Single replacements in an 84-residue minibinder against a bacterial universal stress protein

The target is a universal stress protein from a Candidate Phyla bacterium, possibly one domain of it.

Target sequence: MADTMRITYASDFSPASRAAFSQALRLAKATGGELTILHVLLSPASMFVAGGYVTQETWDLIEADLRSRADQEMDALLKEAGDTGVRATPRFVDGGIAADEIVRAAEQDKTDILVLGTHGRTGVMKALLGSVAARVVATASCPVLTVRMPAEARR

Starting minibinder: MSEEMFFALIKFLMESLPVGEEVTLDALDLDAEGDEDDEEKREANQIVIRISRELEDGKVEVTLQAKNEKGAEMIKRFMEWLKQ

Modelled complex:
Amino acid sequence: MADTMRITYASDFSPASRAAFSQALRLAKATGGELTILHVLLSPASMFVAGGYVTQETWDLIEADLRSRADQEMDALLKEAGDTGVRATPRFVDGGIAADEIVRAAEQDKTDILVLGTHGRTGVMKALLGSVAARVVATASCPVLTVRMPAEARR
Amino acid sequence: MSEEMFFALIKFLMESLPVGEEVTLDALDLDAEGDEDDEEKREANQIVIRISRELEDGKVEVTLQAKNEKGAEMIKRFMEWLKQ
Repeated sequence: MADTMRITYASDFSPASRAAFSQALRLAKATGGELTILHVLLSPASMFVAGGYVTQETWDLIEADLRSRADQEMDALLKEAGDTGVRATPRFVDGGIAADEIVRAAEQDKTDILVLGTHGRTGVMKALLGSVAARVVATASCPVLTVRMPAEARR
Repeated sequence: MSEEMFFALIKFLMESLPVGEEVTLDALDLDAEGDEDDEEKREANQIVIRISRELEDGKVEVTLQAKNEKGAEMIKRFMEWLKQ
């Protein structure tokens, strides 16, 4: 294989994105490609606490807890990929607008195809496409595959 | 991604997508003219294709649907490629 396909799966670790992960695994296995599992970490600014000042020490504890939880979620996905014979690499990006960071990371990694779910953790299920996915589709320079969870499998 | 690799991707999705799942493939047509910052021209030059697999009367049926004119042109060329 002269050129290895580079696949980036961007995950918010929600159950809604699960079909997209499965599709990314199938693609990586079929092509012998490299899978990057990308997660954009919440910035402290996005966690504004109304009505209060949060000390730096408290902020640091919150950040550490969020990173620990993200590590656990990532480890689970990496284990599943390994169990299916897919070599996966984790990538975390701190802060920013999730869609913009996803596109930037894909460009830096020279991603051949981005894989996303149609909705994320906070997505409005009435919309056809969540705001993150819509922005990624509109701005990415590589092909984007958006995967929709089957309606009847949502139980 | 080359056109041939893009065709191989479409074929793979048609063959591998689980029954009941639906995917949409969006790609910018690199041969398109115009300013990429122009939203109307960028949107018009996106290749948008939807792929789904359904079970009908015990048979798996695959739908390949163009979502815009560029998608329809790509599907026509894909179908010609499949005959080779």

Nothing here was measured at the bench: the structures, and every statement about binding, are computational predictions.

The first variant was E21K. E21 sits on the binder's first strand, where its acid formed a salt bridge with the target's R26 and its side chain also packed against P150. As for E21K, the binder was predicted to end up binding far worse. The model no longer settled on a reliable placement for the binder, so there are no new contacts to read. The likely reason is charge: lysine puts a positive group where a negative one had been paired with arginine, turning attraction into repulsion. The starting design stayed the baseline.

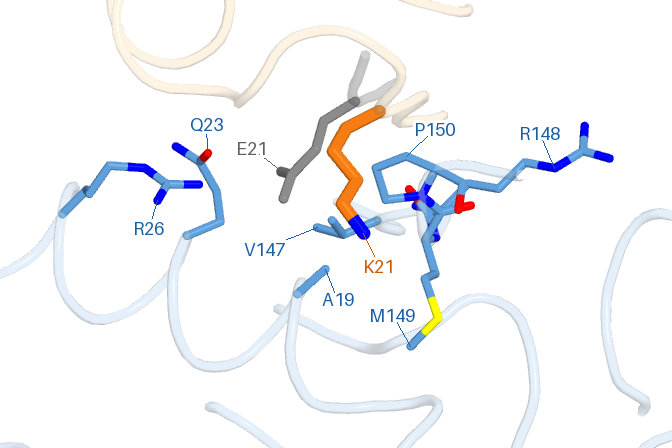
Close-up of E21K laid onto the earlier design's pose, with the old side chain in gray, the new one in orange and target residues including R26 and P150 in blue. The close-ups each come from a single predicted structure, whose polar contacts are dashed; the discussion ignores those that don't recur across predictions.

Next came P18Y. P18 is in the loop between the binder's first helix and first strand, and it packed against the target's R26. Binder with P18Y: predicted to be a much weaker hit than the baseline. Again the model gave no trustworthy pose, so the contacts can't say what went wrong. Tyrosine is far bulkier than proline and lacks its rigid ring, and either difference could plausibly have upset this short turn beside R26. The baseline was unchanged.

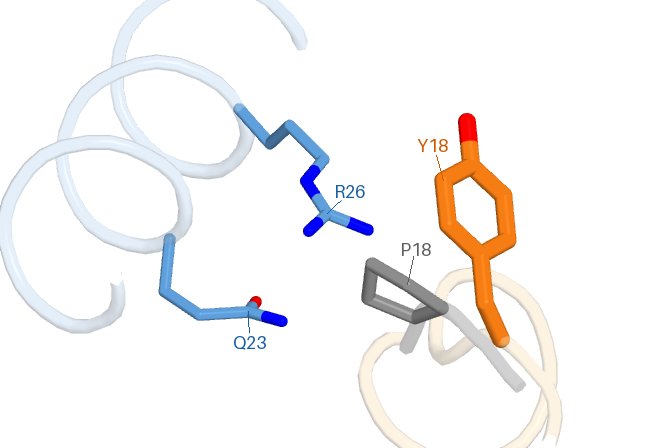
Close-up of P18Y, with the target's Q23 and R26.

One residue earlier in the same loop, the next variant was L17H. L17 had only a marginal contact with the target's Q23. L17H in the binder, when compared with the baseline, produced looser predicted binding. The histidine brushed both Q23 and R26, so it lost no contact with the target, and the contacts don't explain the drop. One possibility is that a polar ring is a poor substitute for a greasy leucine at this spot. L17 was kept.

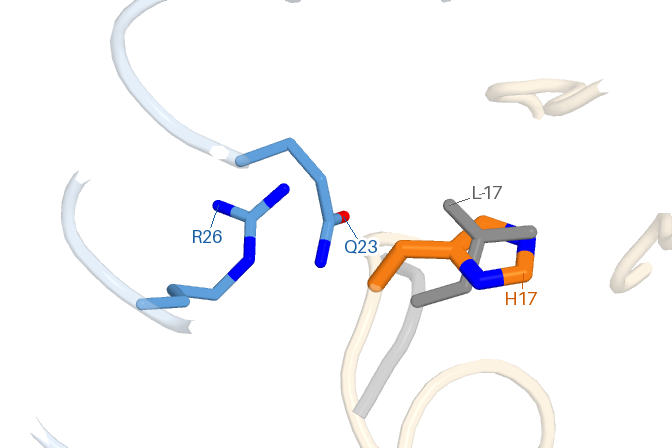
Close-up of L17H, with the target's Q23 and R26.

T24V went into the middle of the first strand. T24 paired with the target's T146 through backbone hydrogen bonds, and its own backbone also bonded to T146. As a variant of the baseline, T24V was predicted to be about as effective a binder of the target. All of those hydrogen bonds were still there with valine. That makes sense, since they don't rely on the threonine side chain, and valine is similar in size and just as comfortable in a strand. With no gain to carry forward, T24 stayed.

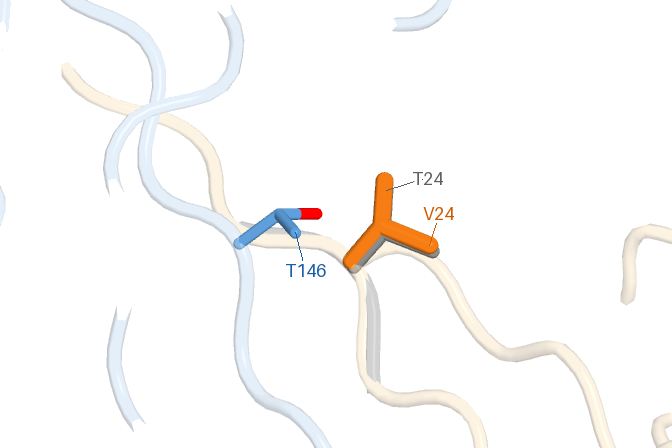
Close-up of T24V, with the target's T146.

E22D was tried two positions back on that strand. E22 had a backbone-to-backbone hydrogen bond with the target's R148 and packed against it too. Swapping in E22D left the binder about as good as before, by prediction. Aspartate kept both the backbone bond and the packing, and the model added a salt bridge to R148. That the extra bridge bought nothing suggests its attraction was offset by the cost of pulling water away from two charged groups. The baseline kept E22.

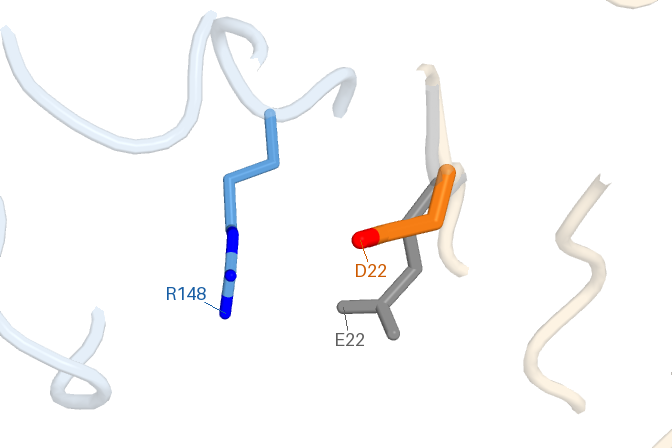
Close-up of E22D, with the target's R148.

D26T was next, further along the strand. D26 packed against the target's V137 and shared a backbone-to-backbone hydrogen bond with V144. With D26T made, recognition of the target was predicted to improve. Threonine held on to both contacts, and elsewhere the side chain of the binder's Q46 picked up a hydrogen bond to the backbone of V137. A likely reason is that threonine is uncharged and carries a methyl group, so it suits a neighbour like valine better than a charged aspartate does. D26T was carried forward, and the starting design plus D26T became the new baseline.

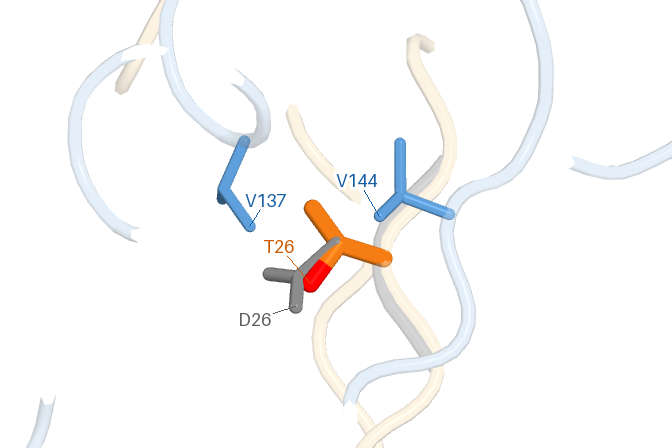
Close-up of D26T, with the target's V137 and V144.

The next variant, F12H, was on the first helix. F12 packed against three target residues: R26, L27 and A30. As for F12H, the binder was predicted to end up binding about as well as before. Histidine packed only on L27, so contact was lost without a visible penalty. Histidine is still a flat aromatic ring, though smaller and more polar, and contact with L27 may have been enough here. F12 remained in the baseline.

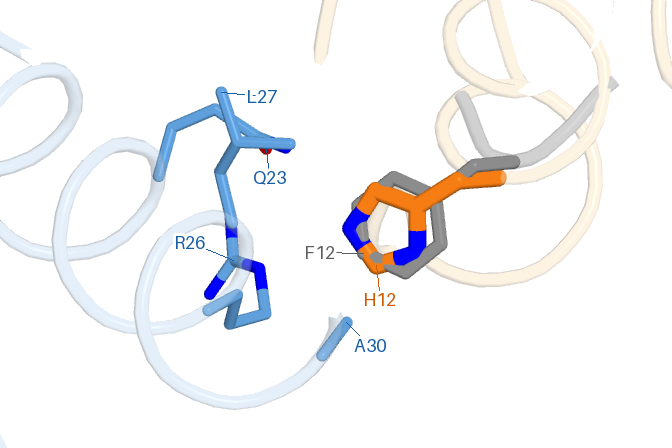
Close-up of F12H, with the target's Q23, R26, L27 and A30.

L25F returned to the first strand, where L25 packed against the target's L145. Binder with L25F: a weaker predicted hit than the baseline. The phenylalanine still packed on L145 and reached P143 as well, but contacts disappeared elsewhere: the binder's L9 came off I113, and its R42 no longer packed on T139. The larger ring probably crowded a spot that leucine already filled, at the expense of its neighbours. L25 was kept.

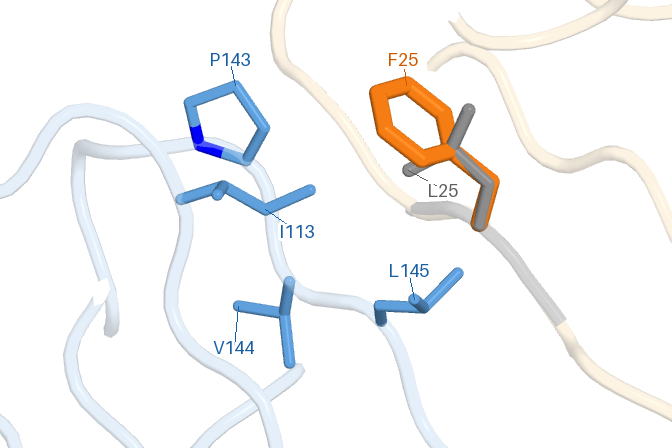
Close-up of L25F, with the target's I113, P143, V144 and L145.

E36F was made in a binder loop away from the interface, and E36 had no steady contact with the target. E36F in the binder, when compared with the baseline, produced equivalent predicted binding. The phenylalanine found no steady contact either, which fits the flat result. Even so, an exposed greasy ring is rarely welcome on a protein surface, as it can encourage clumping. E36 stayed.

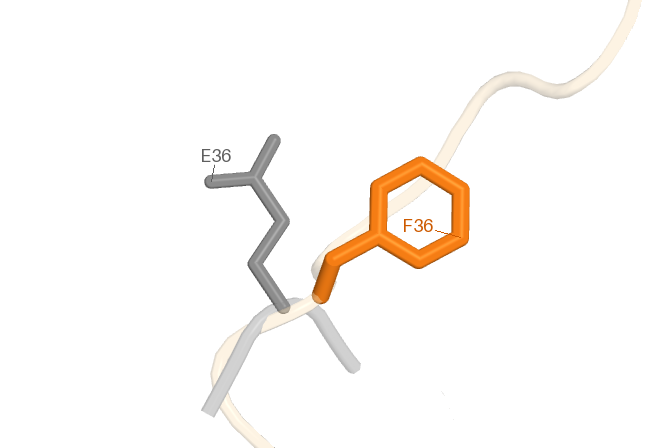
Close-up of E36F, with no target residue close enough to be drawn.

M1Y changed the very first residue of the binder. In the baseline of that moment, M1 packed against the target's P143. As a variant of the baseline, M1Y was predicted to be a weaker binder of the target. Tyrosine still packed on P143, and the binder's M5 gained a contact with the target's own M5, so the listed contacts don't account for the loss. Tyrosine is stiffer than methionine, which may make it harder to accommodate at that end. M1 was retained.

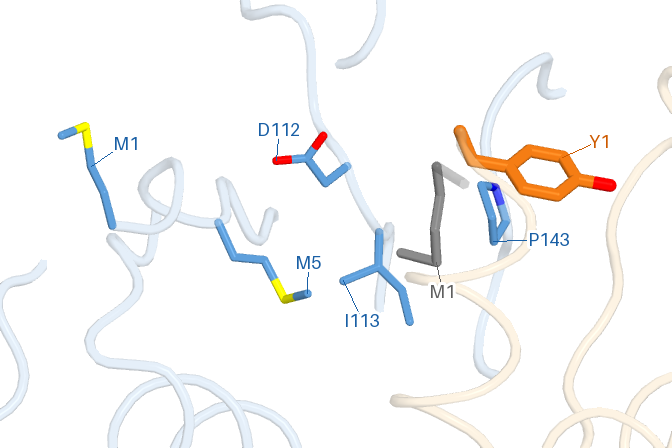
Close-up of M1Y, with the target's M1, M5, D112, I113 and P143.

L9V was another change on the first helix, where L9 packed against the target's L27 and I113. Swapping in L9V left the binder about equally good, by prediction. The shorter valine kept L27 but lost I113. Meanwhile, the binder's M5 came to rest on the target's M5, and its F6 on P143. Those new greasy contacts may have made up for the one that was lost. L9 stayed in the baseline.

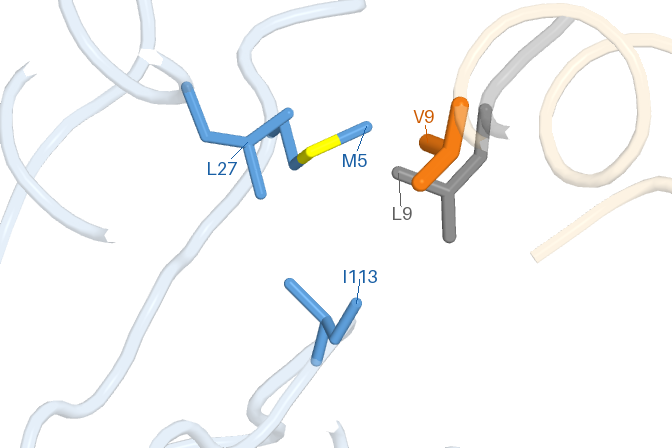
Close-up of L9V, with the target's M5, L27 and I113.

F12A went back to position 12, this time cutting the side chain down to a single methyl. F12 in the baseline still packed on R26, L27 and A30. With F12A made, recognition of the target was predicted to continue essentially unaltered. Alanine made only marginal contact with L27, A30 and T31. Nearby, the binder's S16 gained a side-chain hydrogen bond to Q23, a backbone hydrogen bond to R26 and packing against R26. Those polar contacts may have compensated for the missing ring. F12 was kept all the same.

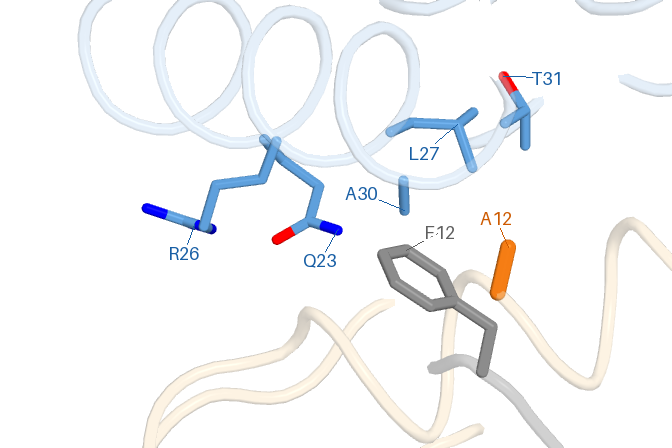
Close-up of F12A, with the target's Q23, R26, L27, A30 and T31.

D29N was made in the loop that follows the first strand, where D29 had no steady contact with the target. As for D29N, the binder was predicted to end up binding better. The asparagine touched nothing on the target either. The only listed change was elsewhere, with the binder's F6 now packing on P143. The contacts therefore don't really explain the gain. Asparagine is close to aspartate in size but has no charge, so relief from negative charge in an acid-rich loop is a reasonable guess and no more. D29N was carried forward, making the baseline the starting design plus D26T/D29N.

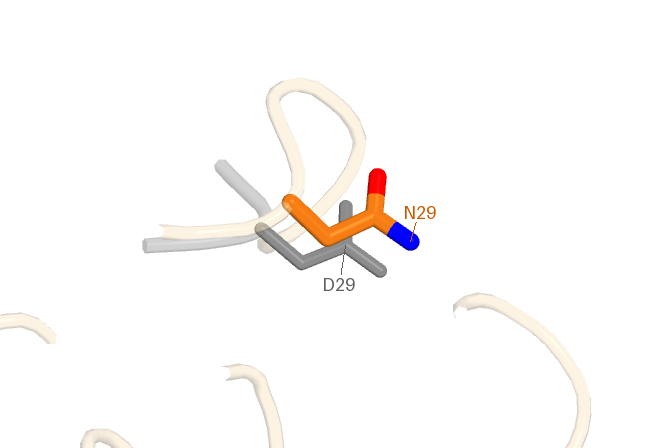
Close-up of D29N, with no target residue close enough to be drawn.

V23A trimmed another residue on the first strand. V23 packed against the target's L145 and V147. Binder with V23A: a weaker predicted hit than the baseline. Alanine still touched both residues. Elsewhere, M1 moved onto P143 and the side chain of S16 hydrogen-bonded to Q23, while F6 lost its hold on P143. The simplest reading is size: alanine offers less greasy surface to L145 and V147, and it is less at home in a strand. V23 stayed.

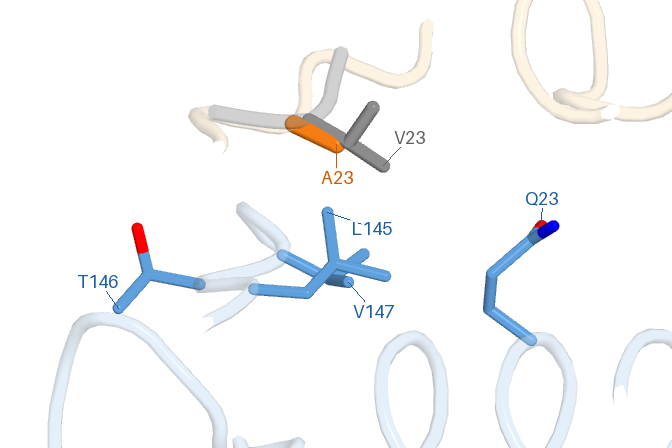
Close-up of V23A, with the target's Q23, L145, T146 and V147.

Q65E was made on the binder's third strand, away from the target, where Q65 had no steady contact. Q65E in the binder, when compared with the baseline, produced looser predicted binding. Glutamate made no steady contact either; elsewhere, M1 gained packing on P143 and F6 lost it. The direct contacts can't explain the drop. The replacement did add a negative charge to an already acidic binder, which may have unsettled it from a distance. Q65 was kept.

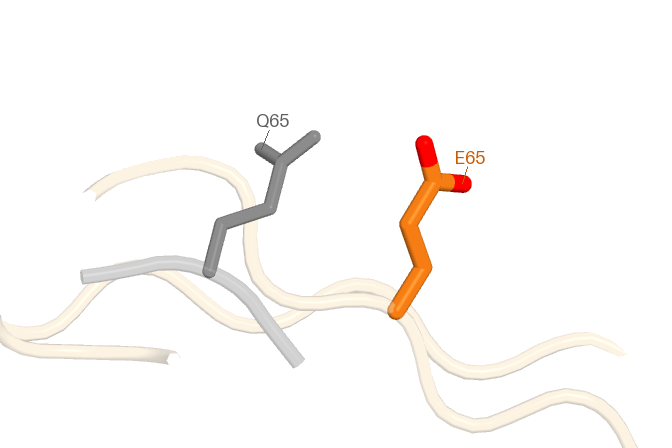
Close-up of Q65E, the old binder laid onto the new pose, with no target residue close enough to be drawn.

S16T was made near the end of the first helix, where S16 only grazed the target's Q23 and R26. As a variant of the baseline, S16T was predicted to be about as effective a binder of the target. Threonine had no steady contact with the target at all. Since serine's contacts were marginal to begin with, losing them probably cost little. S16 stayed.

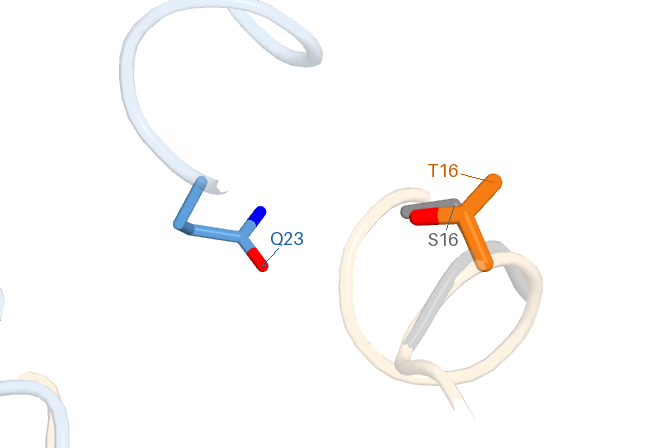
Close-up of S16T, with the target's Q23.

E22R revisited position 22, this time reversing the charge. E22 still had its backbone-to-backbone hydrogen bond with R148 and packed against it. Swapping in E22R left the binder about as good as before, by prediction. Arginine kept the backbone bond and the packing, despite placing like charge close to R148. Together with E22D, this suggests that the backbone pairing and general packing matter more here than the sign of the charge. E22 was kept.

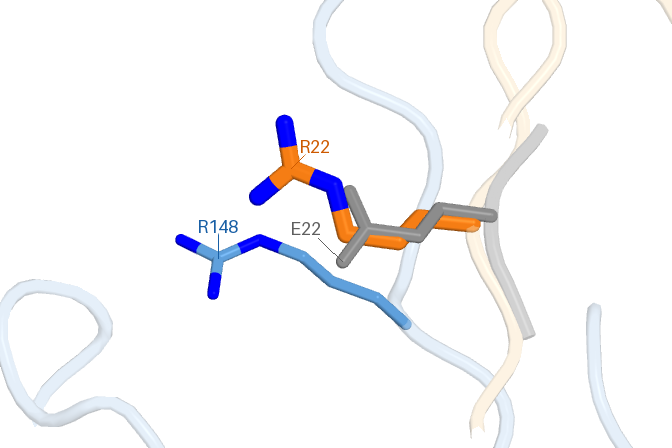
Close-up of E22R, with the target's R148.

The best design overall was therefore the starting binder with D26T/D29N, predicted to bind better than the original, with a confidently modelled interface.

Final design: MSEEMFFALIKFLMESLPVGEEVTLTALNLDAEGDEDDEEKREANQIVIRISRELEDGKVEVTLQAKNEKGAEMIKRFMEWLKQ

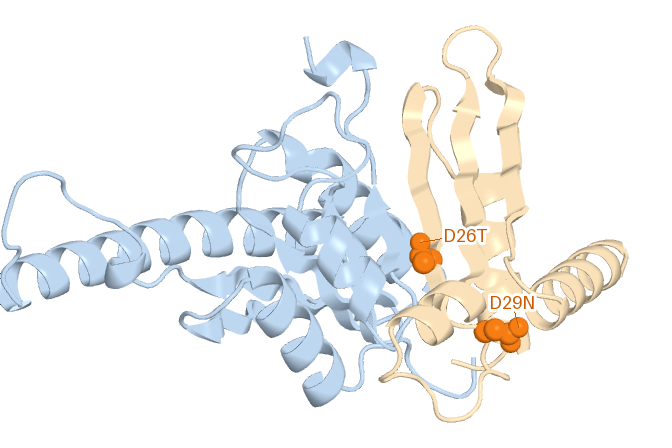
The whole final complex, with the target in pale blue, the binder in pale orange and the side chains that differ from the start as orange spheres.

As for what this target wants, the predictions favor a binder strand laid along the target's own strand, with backbone hydrogen bonds from positions 22, 24 and 26 to R148, T146 and V144. At 24, threonine and valine served equally well. At 22, glutamate, aspartate and arginine all did, so a salt bridge to R148 isn't worth chasing for its own sake.

Between those positions, side chains matter more. Position 21 should not carry a positive charge, because it faces R26; the acid there is the safe choice. Position 23 wants valine rather than alanine against L145 and V147, and position 25 wants leucine rather than a bulkier phenylalanine. At 26, uncharged threonine was favored over aspartate next to V137.

On the first helix, the greasy face looks forgiving: F12 tolerated histidine and alanine, and L9 tolerated valine, although neighbouring contacts shifted in some of those models. The turn after it was less tolerant. Keep P18 beside R26 and keep L17; methionine also did better than tyrosine at position 1, near P143.

Away from the contacts, asparagine was favored at 29 and glutamine over glutamate at 65. Both fit the idea that extra negative charge hurts this binder, but that remains a guess. L13, A27, R42 and Q46 also touch the target in the final model, and none of them was varied, so their importance is still open.